# Designing a minibinder for a LuxR C-terminal-related transcriptional regulator

The target is a LuxR C-terminal-related transcriptional regulator from Enterobacteriaceae.

Target sequence: HSETIYYIKRNKCNTNSSTITVLTNREVDILRYLVSVLSNKEIADKLLLSNKTVSAHKSNIYGKLGLHSIVELIDYAKLYELI

Starting binder: QNIPESVLRLAARNAKNGVLAAAEDGPLNEEDFAEVLIVPAESAMSSMGISPEAGPSYLSRLTAQLKKIFGSPKEAEAIKSDEEVDARVDAFLN

The predicted pose of the binder on its target:
């Protein structure tokens, strides 16, 4: 089986170039749980991960997308039709 | 094949942030540390367009290099800035 890679264009005005951000399937699954306002514990249970691993995923997703709040994450997910 | 410096550096900077986030609720043990390092390695591969099908061995080798760069969980939790991460990557490559 193959994993689907989502291509998500960076949503910031950029004078140099468009950067395509690639989220893994795992990252997209976690993003969707985050925008559904699941806690780290709830996400960990659903994905059979430790809470600490979920925390690392959250940090990575926010850093990768250049976002700093759940409101921004929800707006991003709506803009790119991930929800 | 060798892991490009750009992939290693991105993965290392991701790893610093992941370790700090994972340690917010208390120190990492060895098992948590090993698992947490896989996250930034996989994410860096994705960001650089490296397919998960390029191989488990690529992910495994990248994760092993991160572990060498970061050392023990205690040492990793002490790294607070990208500048410290970059210095460790530079030392690892030299």
């Amino acid at each position: 089986h193959s994993e689907t890679i989502y291509y998500i264009k960076r949503n910031k005005c950029n004078t140099n170039s468009s950067t395509i951000t690639v989220l893994t399937n795992r990252e997209v699954d976690i993003l969707r749980y985050l925008v559904s306002v699941l806690s780290n514990k709830e996400i960990a249970d659903k994905l059979l991960l430790s809470n600490k691993t979920v925390s690392a995923h959250k940090s990575n997703i926010y850093g990768k997308l250049g976002l700093h709040s759940i409101v921004e994450l929800i707006d991003y997910a709506k803009l790119y039709e991930l929800i | 094949q060798n892991i490009p410096e750009s992939v290693l550096r991105l993965a290392a900077r991701n790893a610093k942030n992941g370790v700090l986030a994972a340690a917010e609720d208390g120190p990492l043990n060895e098992e948590d540390f090993a698992e947490v390092l896989i996250v930034p390695a996989e994410s860096a591969m994705s960001s650089m367009g490296i397919s998960p099908e390029a191989g488990p061995s690529y992910l495994s080798r990248l994760t092993a290099q991160l572990k060498k760069i970061f050392g023990s969980p205690k040492e990793a939790e002490a790294i607070k800035s990208d500048e410290e991460v970059d210095a460790r990557v530079d030392a690892f490559l030299n």

All structures and binding outcomes here are computed, not measured.

## Candidate 1: S81T

Problem: The starting binder is the first template, meaning the best design so far. Its loop residue Ser81 has no stable target contact. What is the predicted consequence of S81T for binding?

Solution: Essentially none, so the template stays. Thr81 also lies away from the target, although binder Ser43 gains a backbone hydrogen bond to target Lys64.

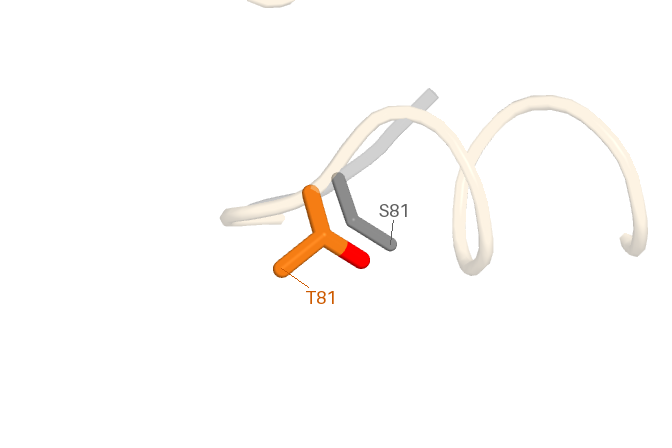
S81T, with the old side chain gray and the new one orange; target residues, blue in close-ups, are too distant to appear. The close-ups each come from a single predicted structure, whose polar contacts are dashed; the text goes by what most predictions agree on, which may be fewer bonds.

## Candidate 2: V39A

Problem: Val39, in binder helix 2, rests against target Ala56 and His57. What is the predicted binding outcome of V39A?

Solution: A large reduction, with no reliable bound structure. This template probably depends on the nonpolar bulk that valine supplies at that patch.

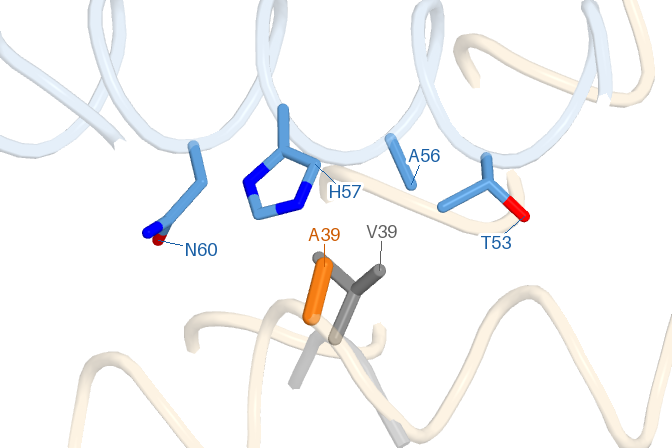
V39A beside target Thr53, Ala56, His57 and Asn60.

## Candidate 3: S46A and G55N

Problem: Binder Ser46, in helix 2, hydrogen-bonds to the backbone of target Val22; binder loop residue Gly55 has no lasting contact. What do S46A and G55N do to the modelled strength of the complex?

Solution: Nothing notable, and neither is kept. Ala46 only grazes target Val22 and Thr24, suggesting that the hydrogen bond is dispensable.

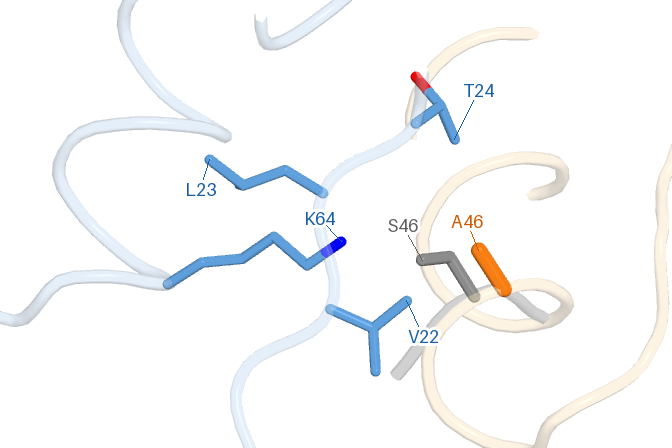
S46A beside target Val22, Leu23, Thr24 and Lys64.

## Candidate 4: S43R

Problem: Ser43, in binder helix 2, hydrogen-bonds to target Glu27, Asn60 and Lys64. Is predicted binding gained or reduced with S43R?

Solution: Greatly reduced, and the binder's placement becomes uncertain. Arginine could in principle pair with Glu27, but is probably too long for this polar site.

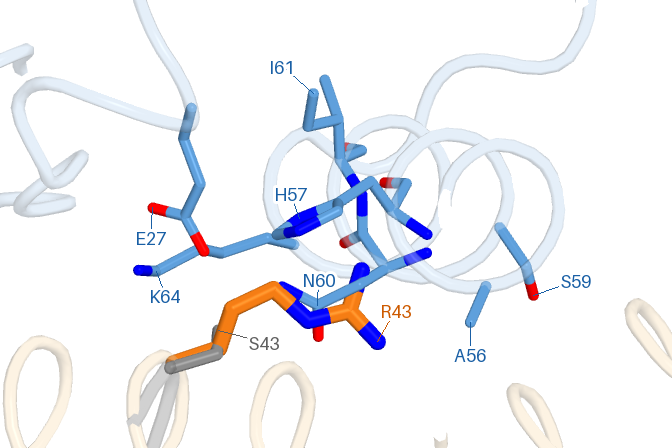
S43R laid onto the template's pose, near target Glu27, His57, Asn60 and Lys64.

## Candidate 5: E83K

Problem: Glu83, in binder helix 5, makes no consistent target contact. How does E83K compare with the template in predicted affinity?

Solution: It matches the template closely and is not adopted. Lys83 is equally unengaged, which likely explains why reversing the charge matters little.

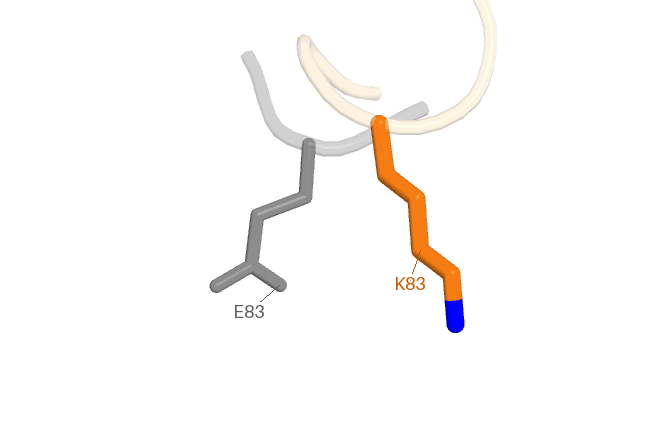
E83K, with no target residue near enough to draw.

## Candidate 6: D32G and V39Y

Problem: In binder helix 2, Asp32 lies against target Lys52, and Val39 against target Ala56 and His57. What is the predicted consequence of D32G with V39Y?

Solution: A steep decline, without a dependable pose. Tyrosine may crowd the patch, or glycine may loosen the helix; the pair cannot distinguish these explanations.

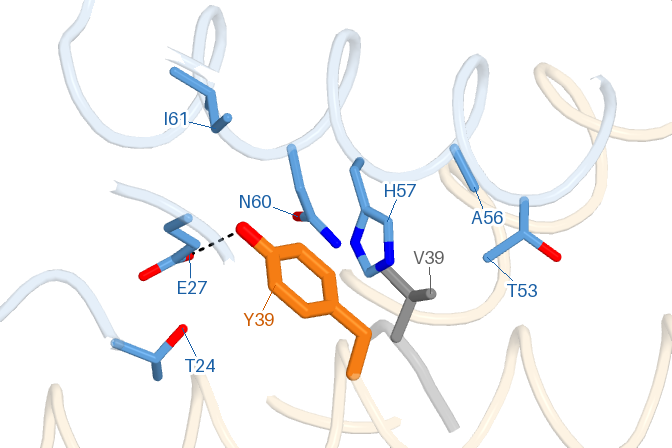
V39Y amid target residues including Thr53, Ala56, His57 and Asn60.

## Candidate 7: G26M and S43R

Problem: The backbone of binder loop residue Gly26 hydrogen-bonds to target Lys52, while binder Ser43 bonds to target Glu27, Asn60 and Lys64. What binding outcome is expected from G26M with S43R?

Solution: A reduction, with no trustworthy placement. S43R already does badly alone and could account for the loss, leaving methionine's effect unclear.

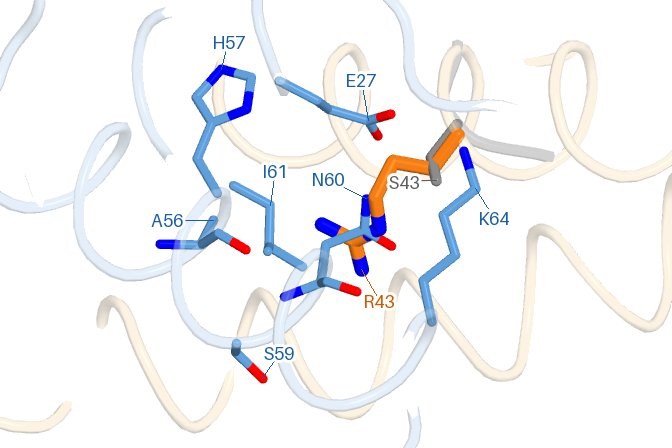
S43R superimposed on the template's pose, near target Glu27, Asn60 and Lys64.

## Candidate 8: E35M

Problem: Glu35, in binder helix 2, touches and hydrogen-bonds to target Thr53. What does E35M do to the computed strength of the complex?

Solution: Weakens it, leaving the bound arrangement unresolved. Methionine has similar reach but no carboxylate, so this spot appears to need a good hydrogen-bond acceptor.

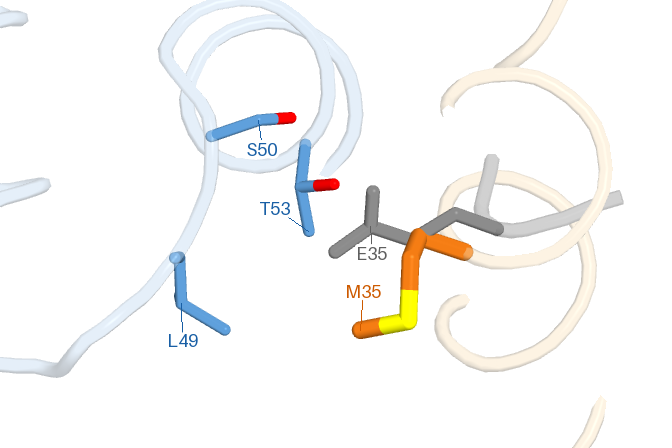
E35M beside target Leu49, Ser50 and Thr53.

## Candidate 9: S43E and S46H

Problem: Binder Ser43 bonds to target Glu27, Asn60 and Lys64; a helical turn along, Ser46 bonds to the target's Val22 backbone. Is predicted binding gained or reduced with S43E and S46H?

Solution: Sharply reduced, and no convincing complex emerges. Glutamate may repel target Glu27, though the bulkier histidine could also contribute.

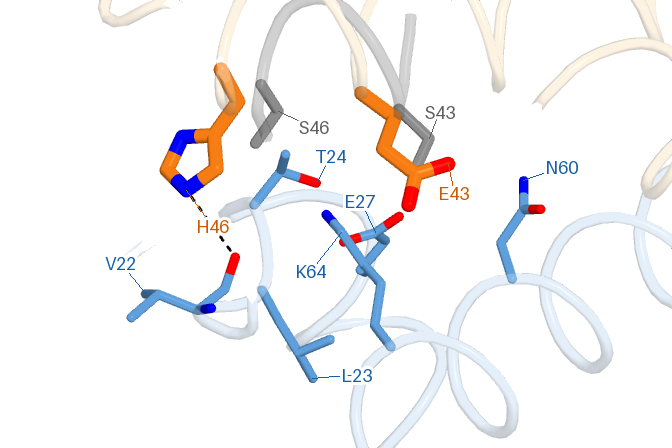
S43E and S46H near target Val22, Thr24, Glu27, Asn60 and Lys64.

## Candidate 10: D32E and E53W

Problem: Binder Asp32 leans on target Lys52, and binder loop residue Glu53 just brushes target Ser2. How does D32E with E53W compare with the template in expected affinity?

Solution: About level, so neither swap is retained. Binder Glu32 still meets Lys52, plausibly because it keeps the negative charge, while Trp53 finds no steady partner. Binder Glu35 adds a hydrogen bond to target Ser50.

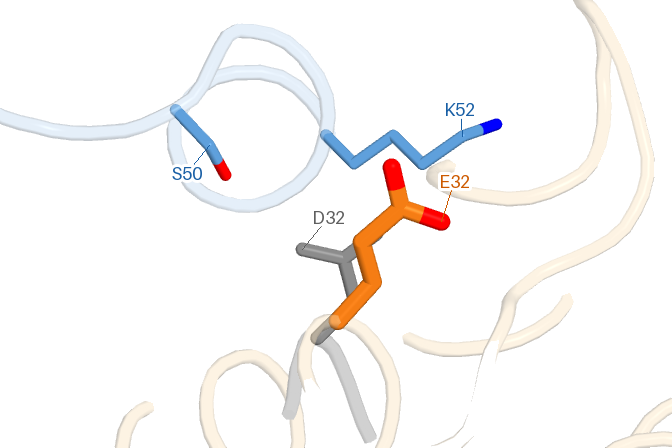
D32E beside target Ser50 and Lys52.

## Candidate 11: N14Q and S43E

Problem: Asn14, in binder helix 1, lightly touches target Asn60, one of binder Ser43's hydrogen-bond partners. What is the predicted consequence of N14Q with S43E?

Solution: A large decline, with no reliable pose. Suspicion again falls on glutamate near target Glu27, but that swap is not tested alone.

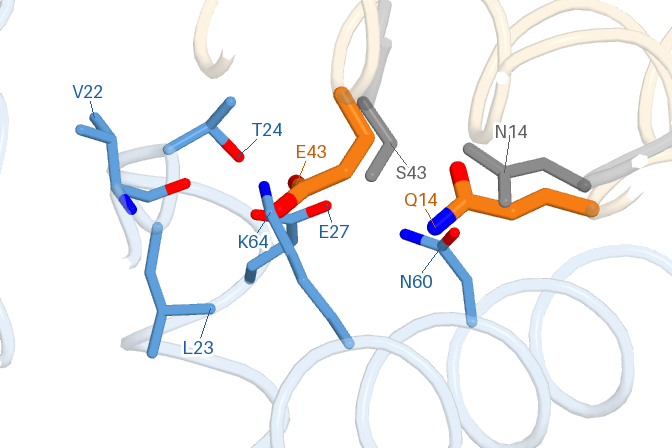
S43E and N14Q laid onto the template's pose, near target Thr24, Glu27, Asn60 and Lys64.

## Candidate 12: E42Q and E53R

Problem: Binder Glu42, in helix 2, skims target Thr24, and binder Glu53 skims target Ser2. What is the modelled binding outcome of E42Q with E53R?

Solution: A large reduction, and the binder cannot be placed with confidence. Both swaps make it less negative, but such faint contacts do not explain the loss.

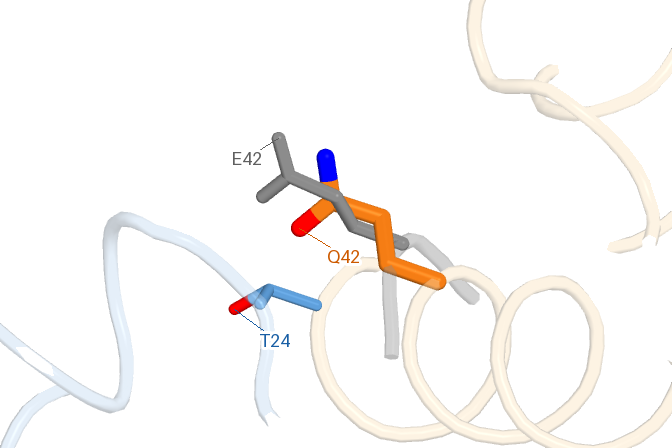
E42Q beside target Thr24.

## Candidate 13: L28Y and S43D

Problem: Binder loop residue Leu28 sits against target Lys52, while binder Ser43 bonds to target Glu27, Asn60 and Lys64. What do L28Y and S43D do to the complex's predicted strength?

Solution: Weaken it greatly, leaving its geometry uncertain. Aspartate's charge may be unwelcome beside Glu27, and tyrosine may fit poorly against Lys52. Either could be responsible.

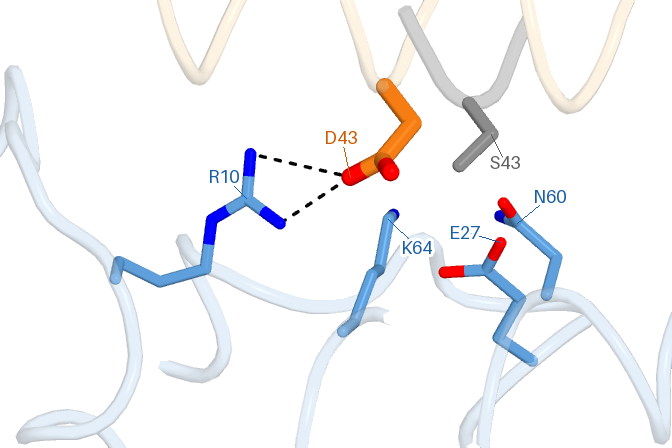
S43D with target Arg10, Glu27, Asn60 and Lys64.

## Candidate 14: A21H

Problem: Ala21, in binder helix 1, makes glancing contact with target Ser55 and Ser59. Is computed binding gained or reduced with A21H?

Solution: Much reduced, with no credible bound structure. An imidazole ring probably lacks room here: light contact need not mean spare space.

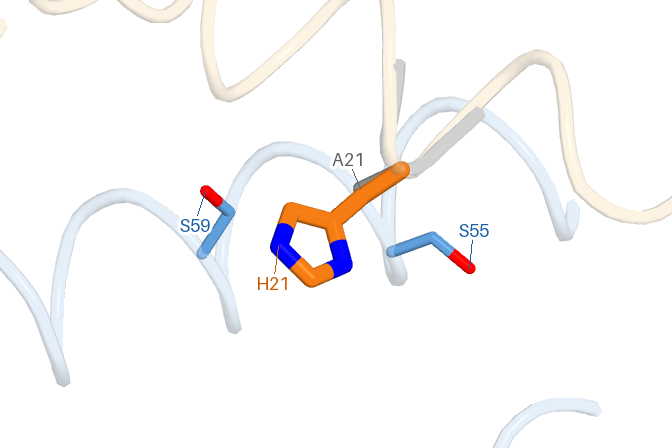
A21H beside target Ser55 and Ser59.

## Candidate 15: P40M

Problem: Pro40, in binder helix 2, has no persistent target contact. How does P40M compare with the template in predicted affinity?

Solution: It far outperforms the template and replaces it. Met40 settles against target Ala56 and Asn60, and binder Ser43 now also presses on Asn60. Binder Asn17 loses its backbone hydrogen bond to target Ser59, and binder Val36 its contact with target Lys52. The flexible, nonpolar methionine likely covers surface that proline cannot reach; removing proline may also steady the helix.

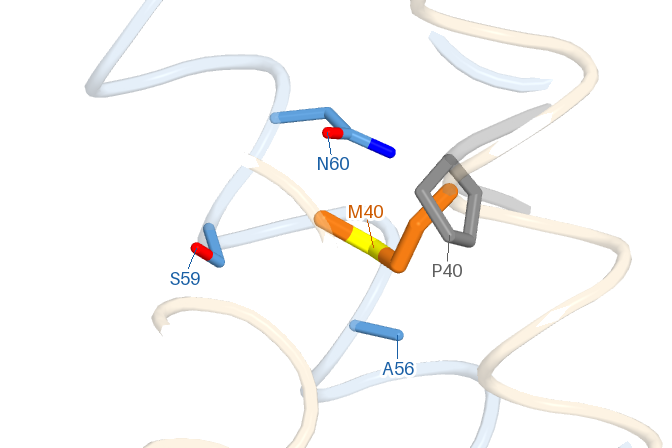
P40M beside target Ala56, Ser59 and Asn60.

## Candidate 16: S46A

Problem: In the template carrying Met40, binder Ser46 still hydrogen-bonds to the target's Val22 backbone. What is the predicted consequence of S46A?

Solution: Practically none, and serine stays. Ala46 brushes target Val22, Thr24 and Lys64, while binder Asp25 gains a salt bridge to target Lys52. The hydroxyl again looks optional.

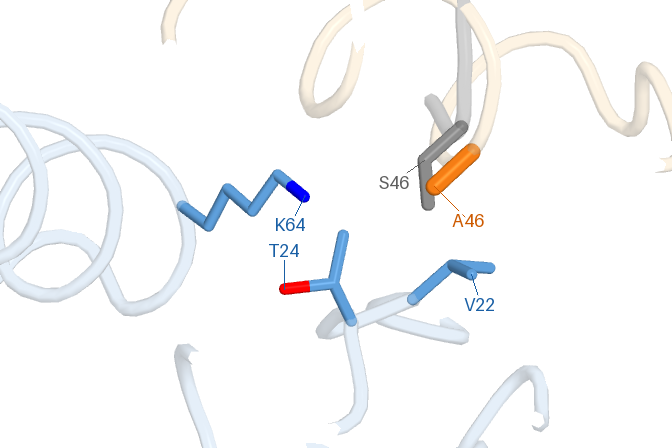
S46A beside target Val22, Thr24 and Lys64.

## Candidate 17: S43N

Problem: Binder Ser43 bonds to target Glu27, Asn60 and Lys64 and rests on Asn60. What binding outcome is expected from S43N?

Solution: A large reduction. Asn43 keeps the Glu27 bond and still touches Asn60, but loses the hydrogen bonds to Asn60 and Lys64. Even a modestly larger polar group seems unable to reproduce serine's geometry.

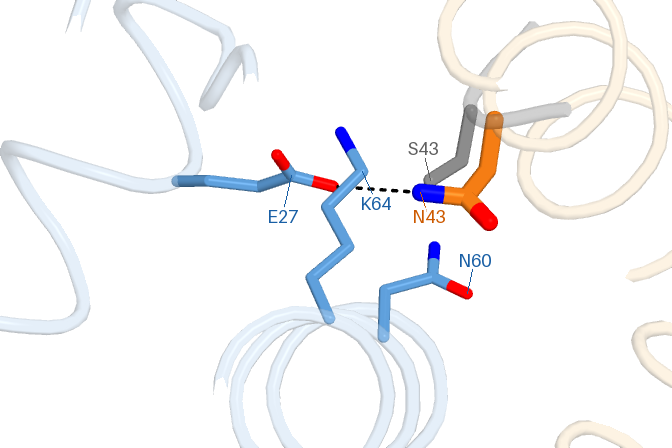
S43N beside target Glu27, Asn60 and Lys64.

## Candidate 18: V39A and S81T

Problem: Binder Val39, now next to Met40, contacts target Ala56 and His57; binder Ser81 remains away from the interface. What do V39A and S81T do to the modelled strength of the complex?

Solution: Strengthen it, and both enter the template. Ala39 keeps the His57 contact, while Thr81 stays unengaged. Binder Glu35 gains hydrogen bonds to target Ser50's side chain and backbone, and binder Val36 meets target Thr53. Binder Ala21, Asp32 and Ser43 lose packing against target Ser55, Lys52 and Asn60, respectively.

On the starting binder, V39A is predicted to be very harmful and S81T neutral. Perhaps Met40 now covers Ala56, letting a smaller neighbour ease the helix into a better fit. Neither swap is tested alone alongside Met40, so the credit remains uncertain.

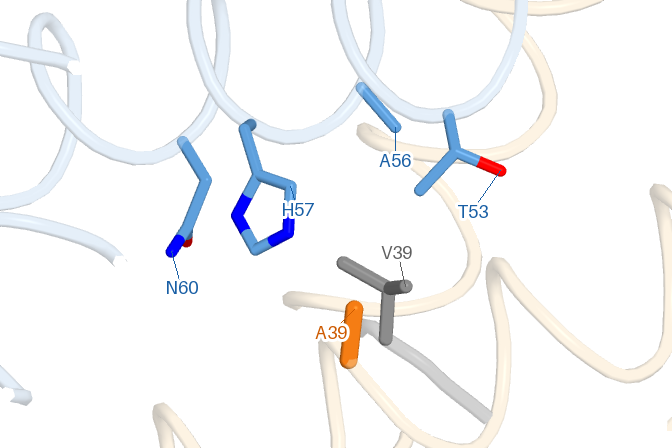
V39A near target Thr53, Ala56, His57 and Asn60.

## The design with V39A, P40M and S81T

Candidate 18 is the best overall, with a confidently modelled interface and far better predicted binding than the start.

Final binder: QNIPESVLRLAARNAKNGVLAAAEDGPLNEEDFAEVLIAMAESAMSSMGISPEAGPSYLSRLTAQLKKIFGSPKEAEAIKTDEEVDARVDAFLN

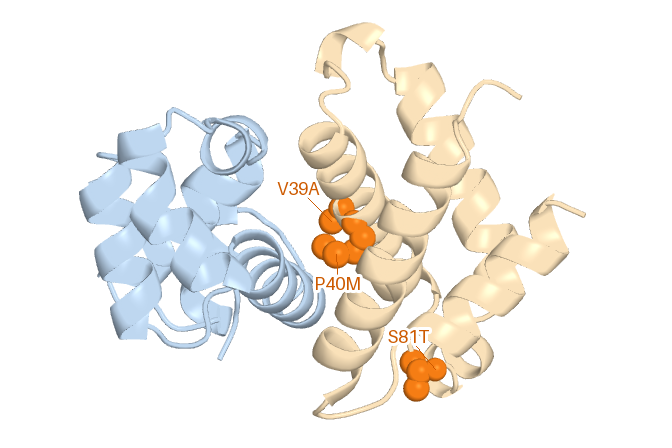
The whole final complex, with the target pale blue, the binder pale orange, and the V39A, P40M and S81T side chains as orange spheres.

## What this target wants

The predictions favor an interface carried by binder helix 2. Position 43 wants a small hydroxyl side chain, serine, to link target Glu27, Asn60 and Lys64. Position 35 suits glutamate, which hydrogen-bonds to target Ser50 and Thr53. Between them, nonpolar binder residues cover the target helix: Val36 on Thr53 and Ala56, Ala39 on His57, and Met40 on Ala56 and Asn60. Alanine at position 39 is favored only in the design that also has Met40 and Thr81.

Outside that helix, binder Ala22, Gly26 and Leu28 hold target Lys52 through backbone hydrogen bonds and packing, although no single swap tests their importance. Binder position 46 tolerates alanine, and the single swaps at 81 and 83 matter little.

The predictions argue against larger or charged residues at binder position 43, a bulky ring at 21, methionine in place of the carboxylate at 35, and the pairs D32G with V39Y and E42Q with E53R.